# Side-chain changes in an antibody Fv modelled against ribosomal protein bL17

## The starting interface

The starting design is an antibody Fv placed against the strands and nearby loops of bL17, a protein of the bacterial large ribosomal subunit. Every structure here is predicted, and every effect rests on a computed score for the interface, not on a measurement.

Target sequence: MIKNTGHRKLGKTGSHRRAMLNNMATSIILHEQVETTVAKAKEVRRVVDNLVTLAKNGQNLQVKDTLKDKVAYKKLFEVLASRYEKRPGGFTRIYRAGKRPGDNAEVAIIKLVD

Starting design: VH: QVQLQESGPGLVKPSETLSLTCTVSGGSVSDDRYDWGWIRQPPGKGLEWIGSIDASRITAYNPSLKSRVTISVDTSKNQFSLKMNSMTAADTAVYYCARERVDVIRRRGITIDYWPDYWGQGTLVTVSS VL: QSALTQPPSVSGAPGQRVAISCTGSSANIEAGALIHWYQQLPRTAPKLLIYGSNKRPSGVPDRFSGSQSGTSASLVITGLQPEDEADYFCQSYDSKRDVHVFGTGTKVTVL

Numbering is sequential along each chain, and binder residues are marked heavy or light.

The Fv meets several target arginines with acidic or polar side chains. Heavy Asp35 and Asp54 form salt bridges with target Arg93, which also hydrogen-bonds to heavy Tyr114. Heavy Asp32 pairs with target Arg96. In CDR-H2, heavy Ser56 hydrogen-bonds to target Arg45, heavy Ile58 rests against target Gly90 and Arg93, and heavy Thr59 makes a backbone hydrogen bond to target Arg87.

CDR-H3 covers a more hydrophobic patch, with heavy Val102, Val104, Ile110 and Ile112 spread over target Tyr95, Ala97 and Ile109. Beside them, heavy Arg106 pairs with target Glu35. Light Ser95 and Asp98 reach target Lys111 and Asp114, respectively.

## CDR-H2 and the CDR3 loops

The first candidate, heavy S56D, scores above the starting design. The serine's hydrogen bond to Arg45, on a target helix, gives way to a salt bridge and packing against the same arginine. Aspartate adds a complementary charge with little extra length, which probably explains the gain, even though heavy Ile110 loses contact with target Glu35. This candidate becomes the parent, the best design so far, on which further changes are made and against which they are judged.

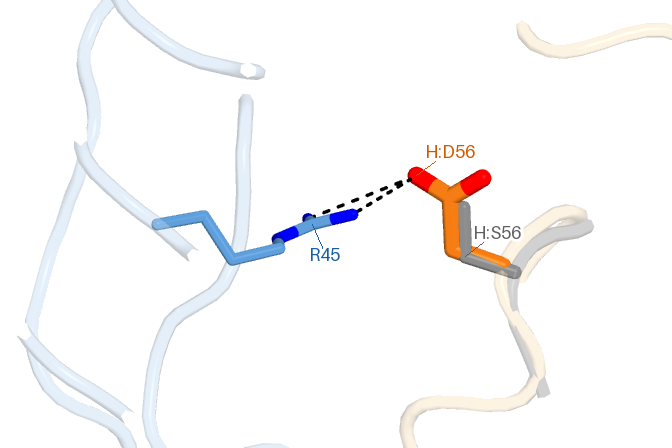
Heavy S56D beside target Arg45, with the old side chain in gray, the new one in orange and the target in blue. Throughout, dashed lines are the polar contacts of just the one model drawn; the discussion ignores those that don't recur across predictions.

Heavy D56E/I112L scores far below the parent. In the parent, heavy Asp56 pairs with target Arg45 and heavy Ile112 lies on target Tyr95, but the candidate cannot be placed reliably, so its contacts are unknown. Both changes preserve chemical class, which suggests that length or branching matters at one or both sites.

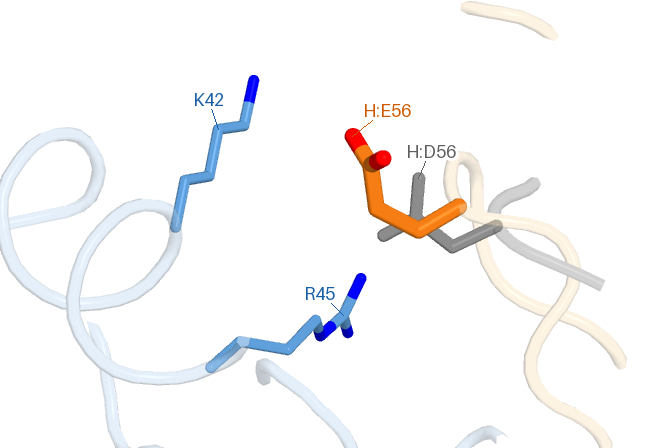
Heavy D56E with target Lys42 and Arg45.

Heavy I110Y/light K96R scores about level with the parent and is not kept. Heavy Tyr110 retains the isoleucine's contact with target Ile109 and adds packing and a hydrogen bond to target Gln33. Light Arg96, like the lysine before it, only grazes target Asp114. Elsewhere, heavy Tyr114 loses its hydrogen bond to target Arg93. The added contacts bring no net benefit in this combination.

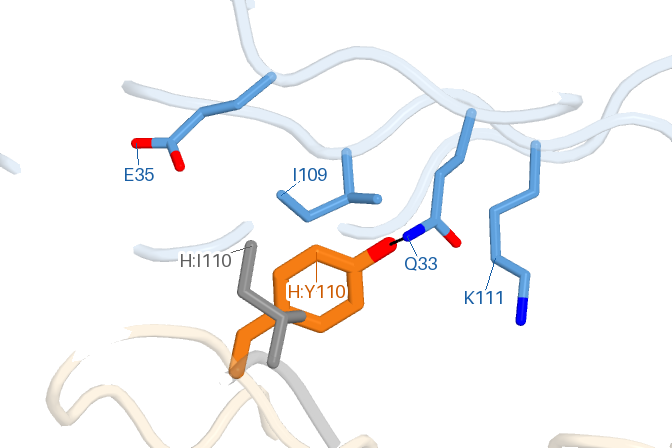
Heavy I110Y with target Gln33, Glu35, Ile109 and Lys111.

With heavy D54R/R106W, the score falls far below the parent's. No dependable model of the complex emerges, but the changes remove known partners: heavy Asp54 forms a salt bridge with target Arg93, and heavy Arg106 with target Glu35. An arginine at heavy position 54 would plausibly repel target Arg93, although the bulky tryptophan may also contribute.

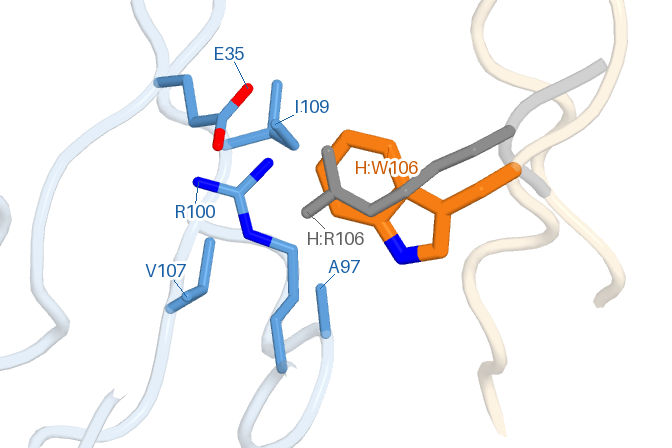
Heavy R106W with target Glu35, Ala97, Arg100, Val107 and Ile109.

## Around target Arg93 and Arg96

Heavy R33Y/A60L scores above the parent and replaces it. Neither original residue touches the target consistently. Now heavy Tyr33, in CDR-H1, lies against target Arg96 and hydrogen-bonds to target Glu106, while heavy Leu60, in CDR-H2, reaches target Arg93 and Val113. Light Asp98 also gains a salt bridge with target Lys111 and a hydrogen bond to the backbone of target Asp114.

An aromatic ring is probably a better neighbour for an arginine than another positive charge, and leucine can fill space that alanine leaves open. The share due to each change is unresolved.

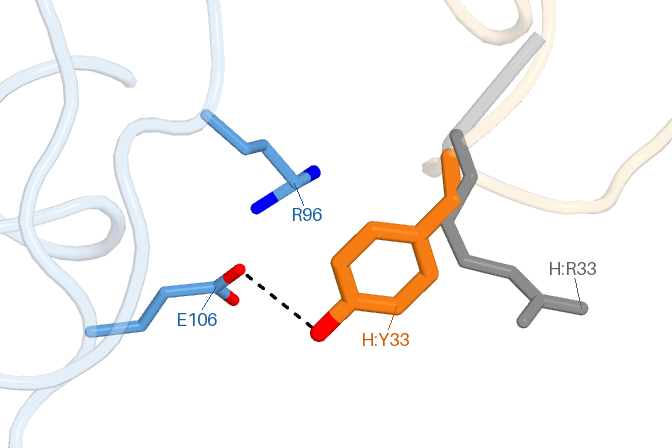
Heavy R33Y with target Arg96 and Glu106.

The candidate carrying heavy I112D/light S95T scores far below this parent. Heavy Asp112 still touches target Tyr95 and adds a salt bridge with target Arg93, but light Thr95 loses the serine's backbone hydrogen bond to target Lys111, and the Fv sits differently. Placing a charge on the hydrophobic patch may be costly, as may branching in CDR-L3. The new salt bridge belongs to a rearranged interface and cannot be read as a simple addition.

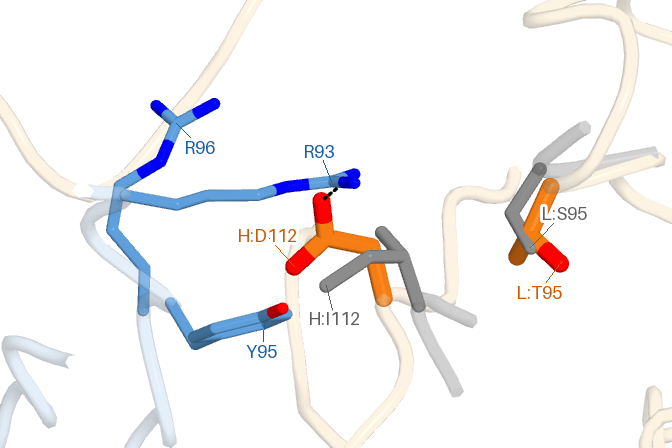
Heavy I112D/light S95T, with the old binder laid onto the new pose, near target Arg93, Tyr95 and Arg96.

Heavy Y114F leaves the score essentially unchanged, and the parent stays. Without the hydroxyl, the hydrogen bond to target Arg93 disappears and the ring makes only marginal contact, while heavy Ile112 picks up packing against target Ile109. The hydrogen bond thus appears dispensable, or at least easily offset.

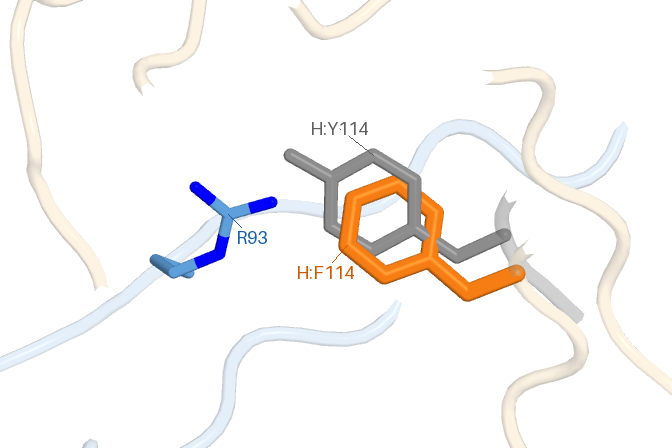
Heavy Y114F beside target Arg93.

Heavy Y33D/L60N scores below the parent. Heavy Asp33 keeps none of the tyrosine's contacts with target Arg96 and Glu106, and heavy Asn60 none of the leucine's with target Arg93 and Val113. Added packing between light Asp98 and target Asp114 does not compensate. These short polar side chains probably lack the necessary reach and nonpolar surface, and an acid near an arginine does not necessarily pair with it.

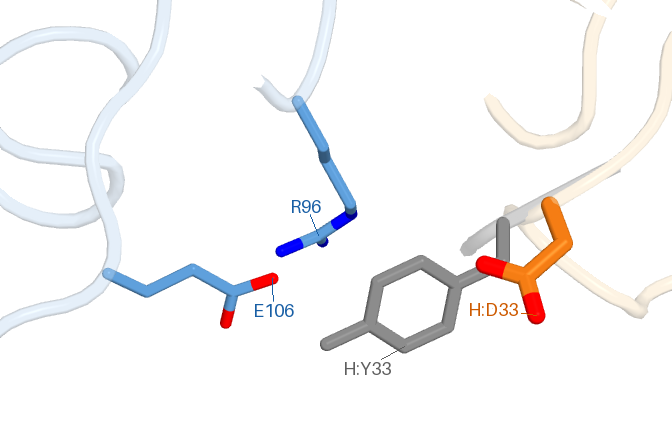
Heavy Y33D with target Arg96 and Glu106.

## CDR-H3 over the target strands

Heavy R106Y/Y114I scores far above the parent, and both changes are carried forward. Heavy Tyr106 exchanges the arginine's salt bridge with target Glu35 for a hydrogen bond and gains packing against target Ala97. Heavy Ile114 gives up the hydrogen bond to target Arg93 and only brushes that residue and target Tyr95.

Tyrosine may suit heavy position 106 because it serves both a polar and a nonpolar neighbour while removing positive charge near an arginine-rich surface. The sparse contacts of heavy Ile114 offer no clear explanation, but neither change is tested alone, so the gain belongs to the pair.

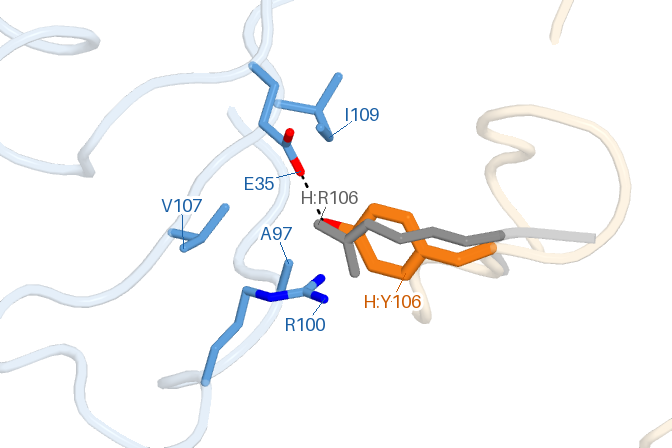
Heavy R106Y with target Glu35, Ala97, Arg100, Val107 and Ile109.

## CDR-H1 and CDR-H2 contacts

Against the new parent, heavy Y33V/I58L scores lower. Heavy Val33 loses the tyrosine's hold on target Arg96 and Glu106. Heavy Leu58 stays on target Arg93 but touches target Val113 in place of Gly90. Packing is also lost between heavy Asp56 and target Arg45, and between heavy Leu60 and target Arg93. Both the shorter valine and the differently branched leucine could be responsible.

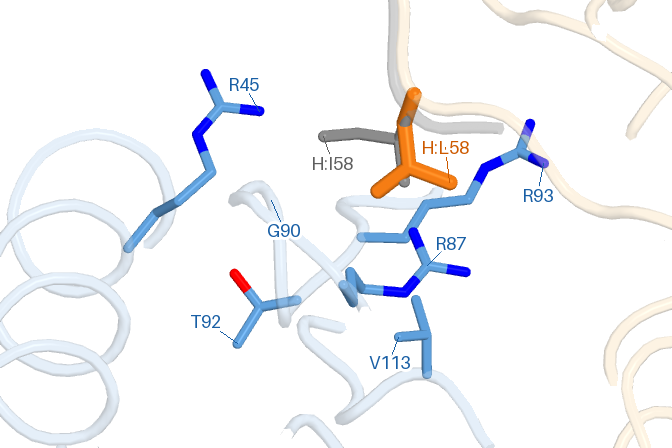
Heavy I58L among target Arg45, Arg87, Gly90, Arg93 and Val113.

Heavy I58Y alone scores far below the parent. Like leucine, tyrosine trades target Gly90 for Val113, and the same packing by heavy Asp56 and Leu60 disappears. Heavy Thr59 additionally loses its backbone hydrogen bond to target Arg87. This single change suggests that isoleucine's fit against the glycine-containing target loop helps seat the neighbouring CDR-H2 residues.

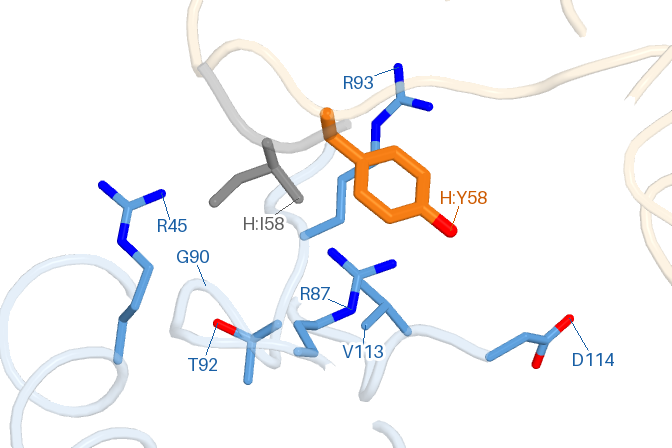
Heavy I58Y among target Arg45, Arg87, Gly90, Arg93 and Val113.

For heavy D35W/L60D, the score lies far below the parent's. Heavy Trp35 lies against target Arg93 and Tyr95 but cannot keep the aspartate's salt bridge. Heavy Asp60 forms its own bridge to target Arg93, at the cost of the leucine's packing there and on target Val113. Other losses follow: packing of heavy Asp54 with target Arg93, packing of heavy Val102 with target Tyr95, and the hydrogen bond from heavy Tyr106 to target Glu35. Acidic and nonpolar groups around this arginine apparently cannot simply swap places.

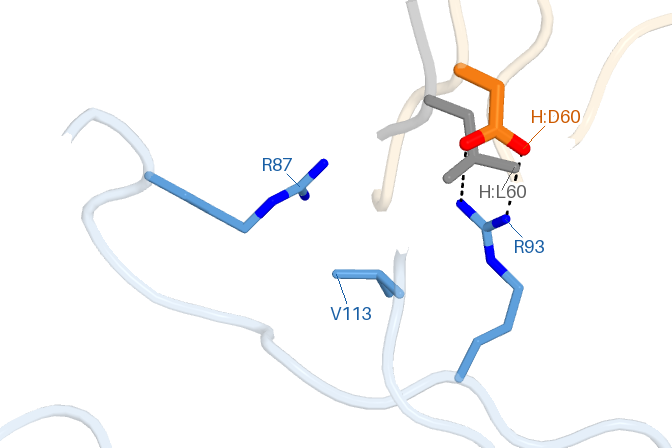
Heavy L60D with target Arg87, Arg93 and Val113.

## CDR-H3 and CDR-L3 side chains

Heavy Y106F/light D98T scores far below the parent. Heavy Phe106 keeps contact with target Ala97 and reaches target Ile109, but has no hydroxyl to offer target Glu35. Light Thr98 touches target Asp114 without the aspartate's hydrogen bond to its backbone. Heavy Leu60 also comes away from target Arg93 and Val113, and heavy Ile110 from target Glu35. One or both of the lost hydrogen bonds may help position the wider interface.

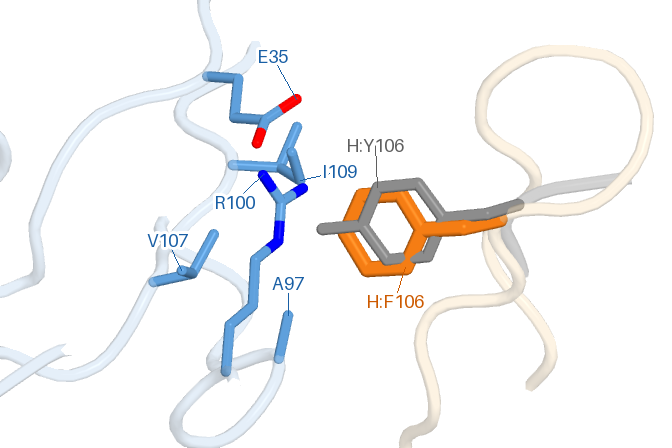
Heavy Y106F with target Glu35, Ala97, Arg100, Val107 and Ile109.

Heavy R108G scores on a par with the parent and is not adopted. Neither arginine nor glycine makes a persistent contact with the target, consistent with a side chain that contributes little to the interface.

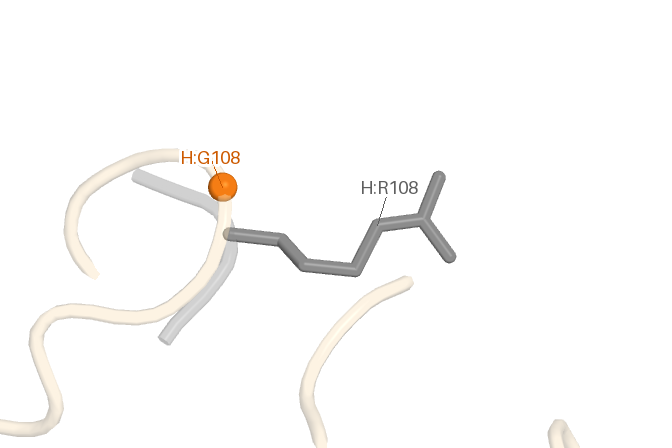
Heavy R108G, with no target residue close enough to be drawn.

## The resulting interface

The best design is the candidate that introduces heavy R106Y/Y114I. In total it carries heavy R33Y/S56D/A60L/R106Y/Y114I, with the light chain unchanged. It scores far above the starting design, and its interface is predicted with confidence.

Final design: VH: QVQLQESGPGLVKPSETLSLTCTVSGGSVSDDYYDWGWIRQPPGKGLEWIGSIDADRITLYNPSLKSRVTISVDTSKNQFSLKMNSMTAADTAVYYCARERVDVIYRRGITIDIWPDYWGQGTLVTVSS VL: QSALTQPPSVSGAPGQRVAISCTGSSANIEAGALIHWYQQLPRTAPKLLIYGSNKRPSGVPDRFSGSQSGTSASLVITGLQPEDEADYFCQSYDSKRDVHVFGTGTKVTVL

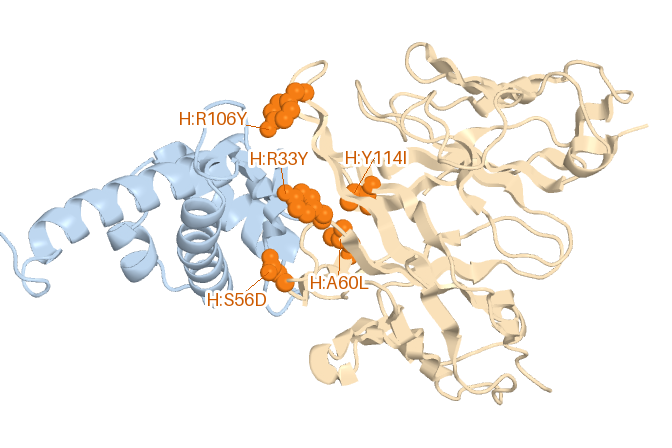
The final complex, with the target in pale blue, the binder in pale orange and the side chains that differ from the start as orange spheres.

The predictions favor short acidic side chains facing the target's arginines: heavy Asp35 and Asp54 at Arg93, heavy Asp32 at Arg96 and heavy Asp56 at Arg45. Only the last is supported by an isolated change. They also favor closely fitted nonpolar residues, notably heavy Ile58 at target Gly90 and heavy Leu60 at target Arg93 and Val113. Heavy Val102, Val104, Ile110 and Ile112 cover the target's Tyr95, Ala97 and Ile109 patch, though the valines are untested.

Where a target glutamate adjoins a packing surface, the favored designs use tyrosine, at heavy positions 33 and 106. They also retain the hydrogen bonds of light Ser95 and Asp98 near the target's C terminus. Heavy positions 108, 110 and 114 appear more tolerant.

The clearest change to avoid is tyrosine at heavy position 58. With less certainty, because the changes come in pairs, the predictions also disfavor basic or bulky replacements for the aspartates around target Arg93, short side chains at heavy position 33, and polar ones at heavy positions 60 and 112. Even conservative changes can weaken predicted binding, and a new salt bridge is no assurance of a gain when the surrounding contacts shift.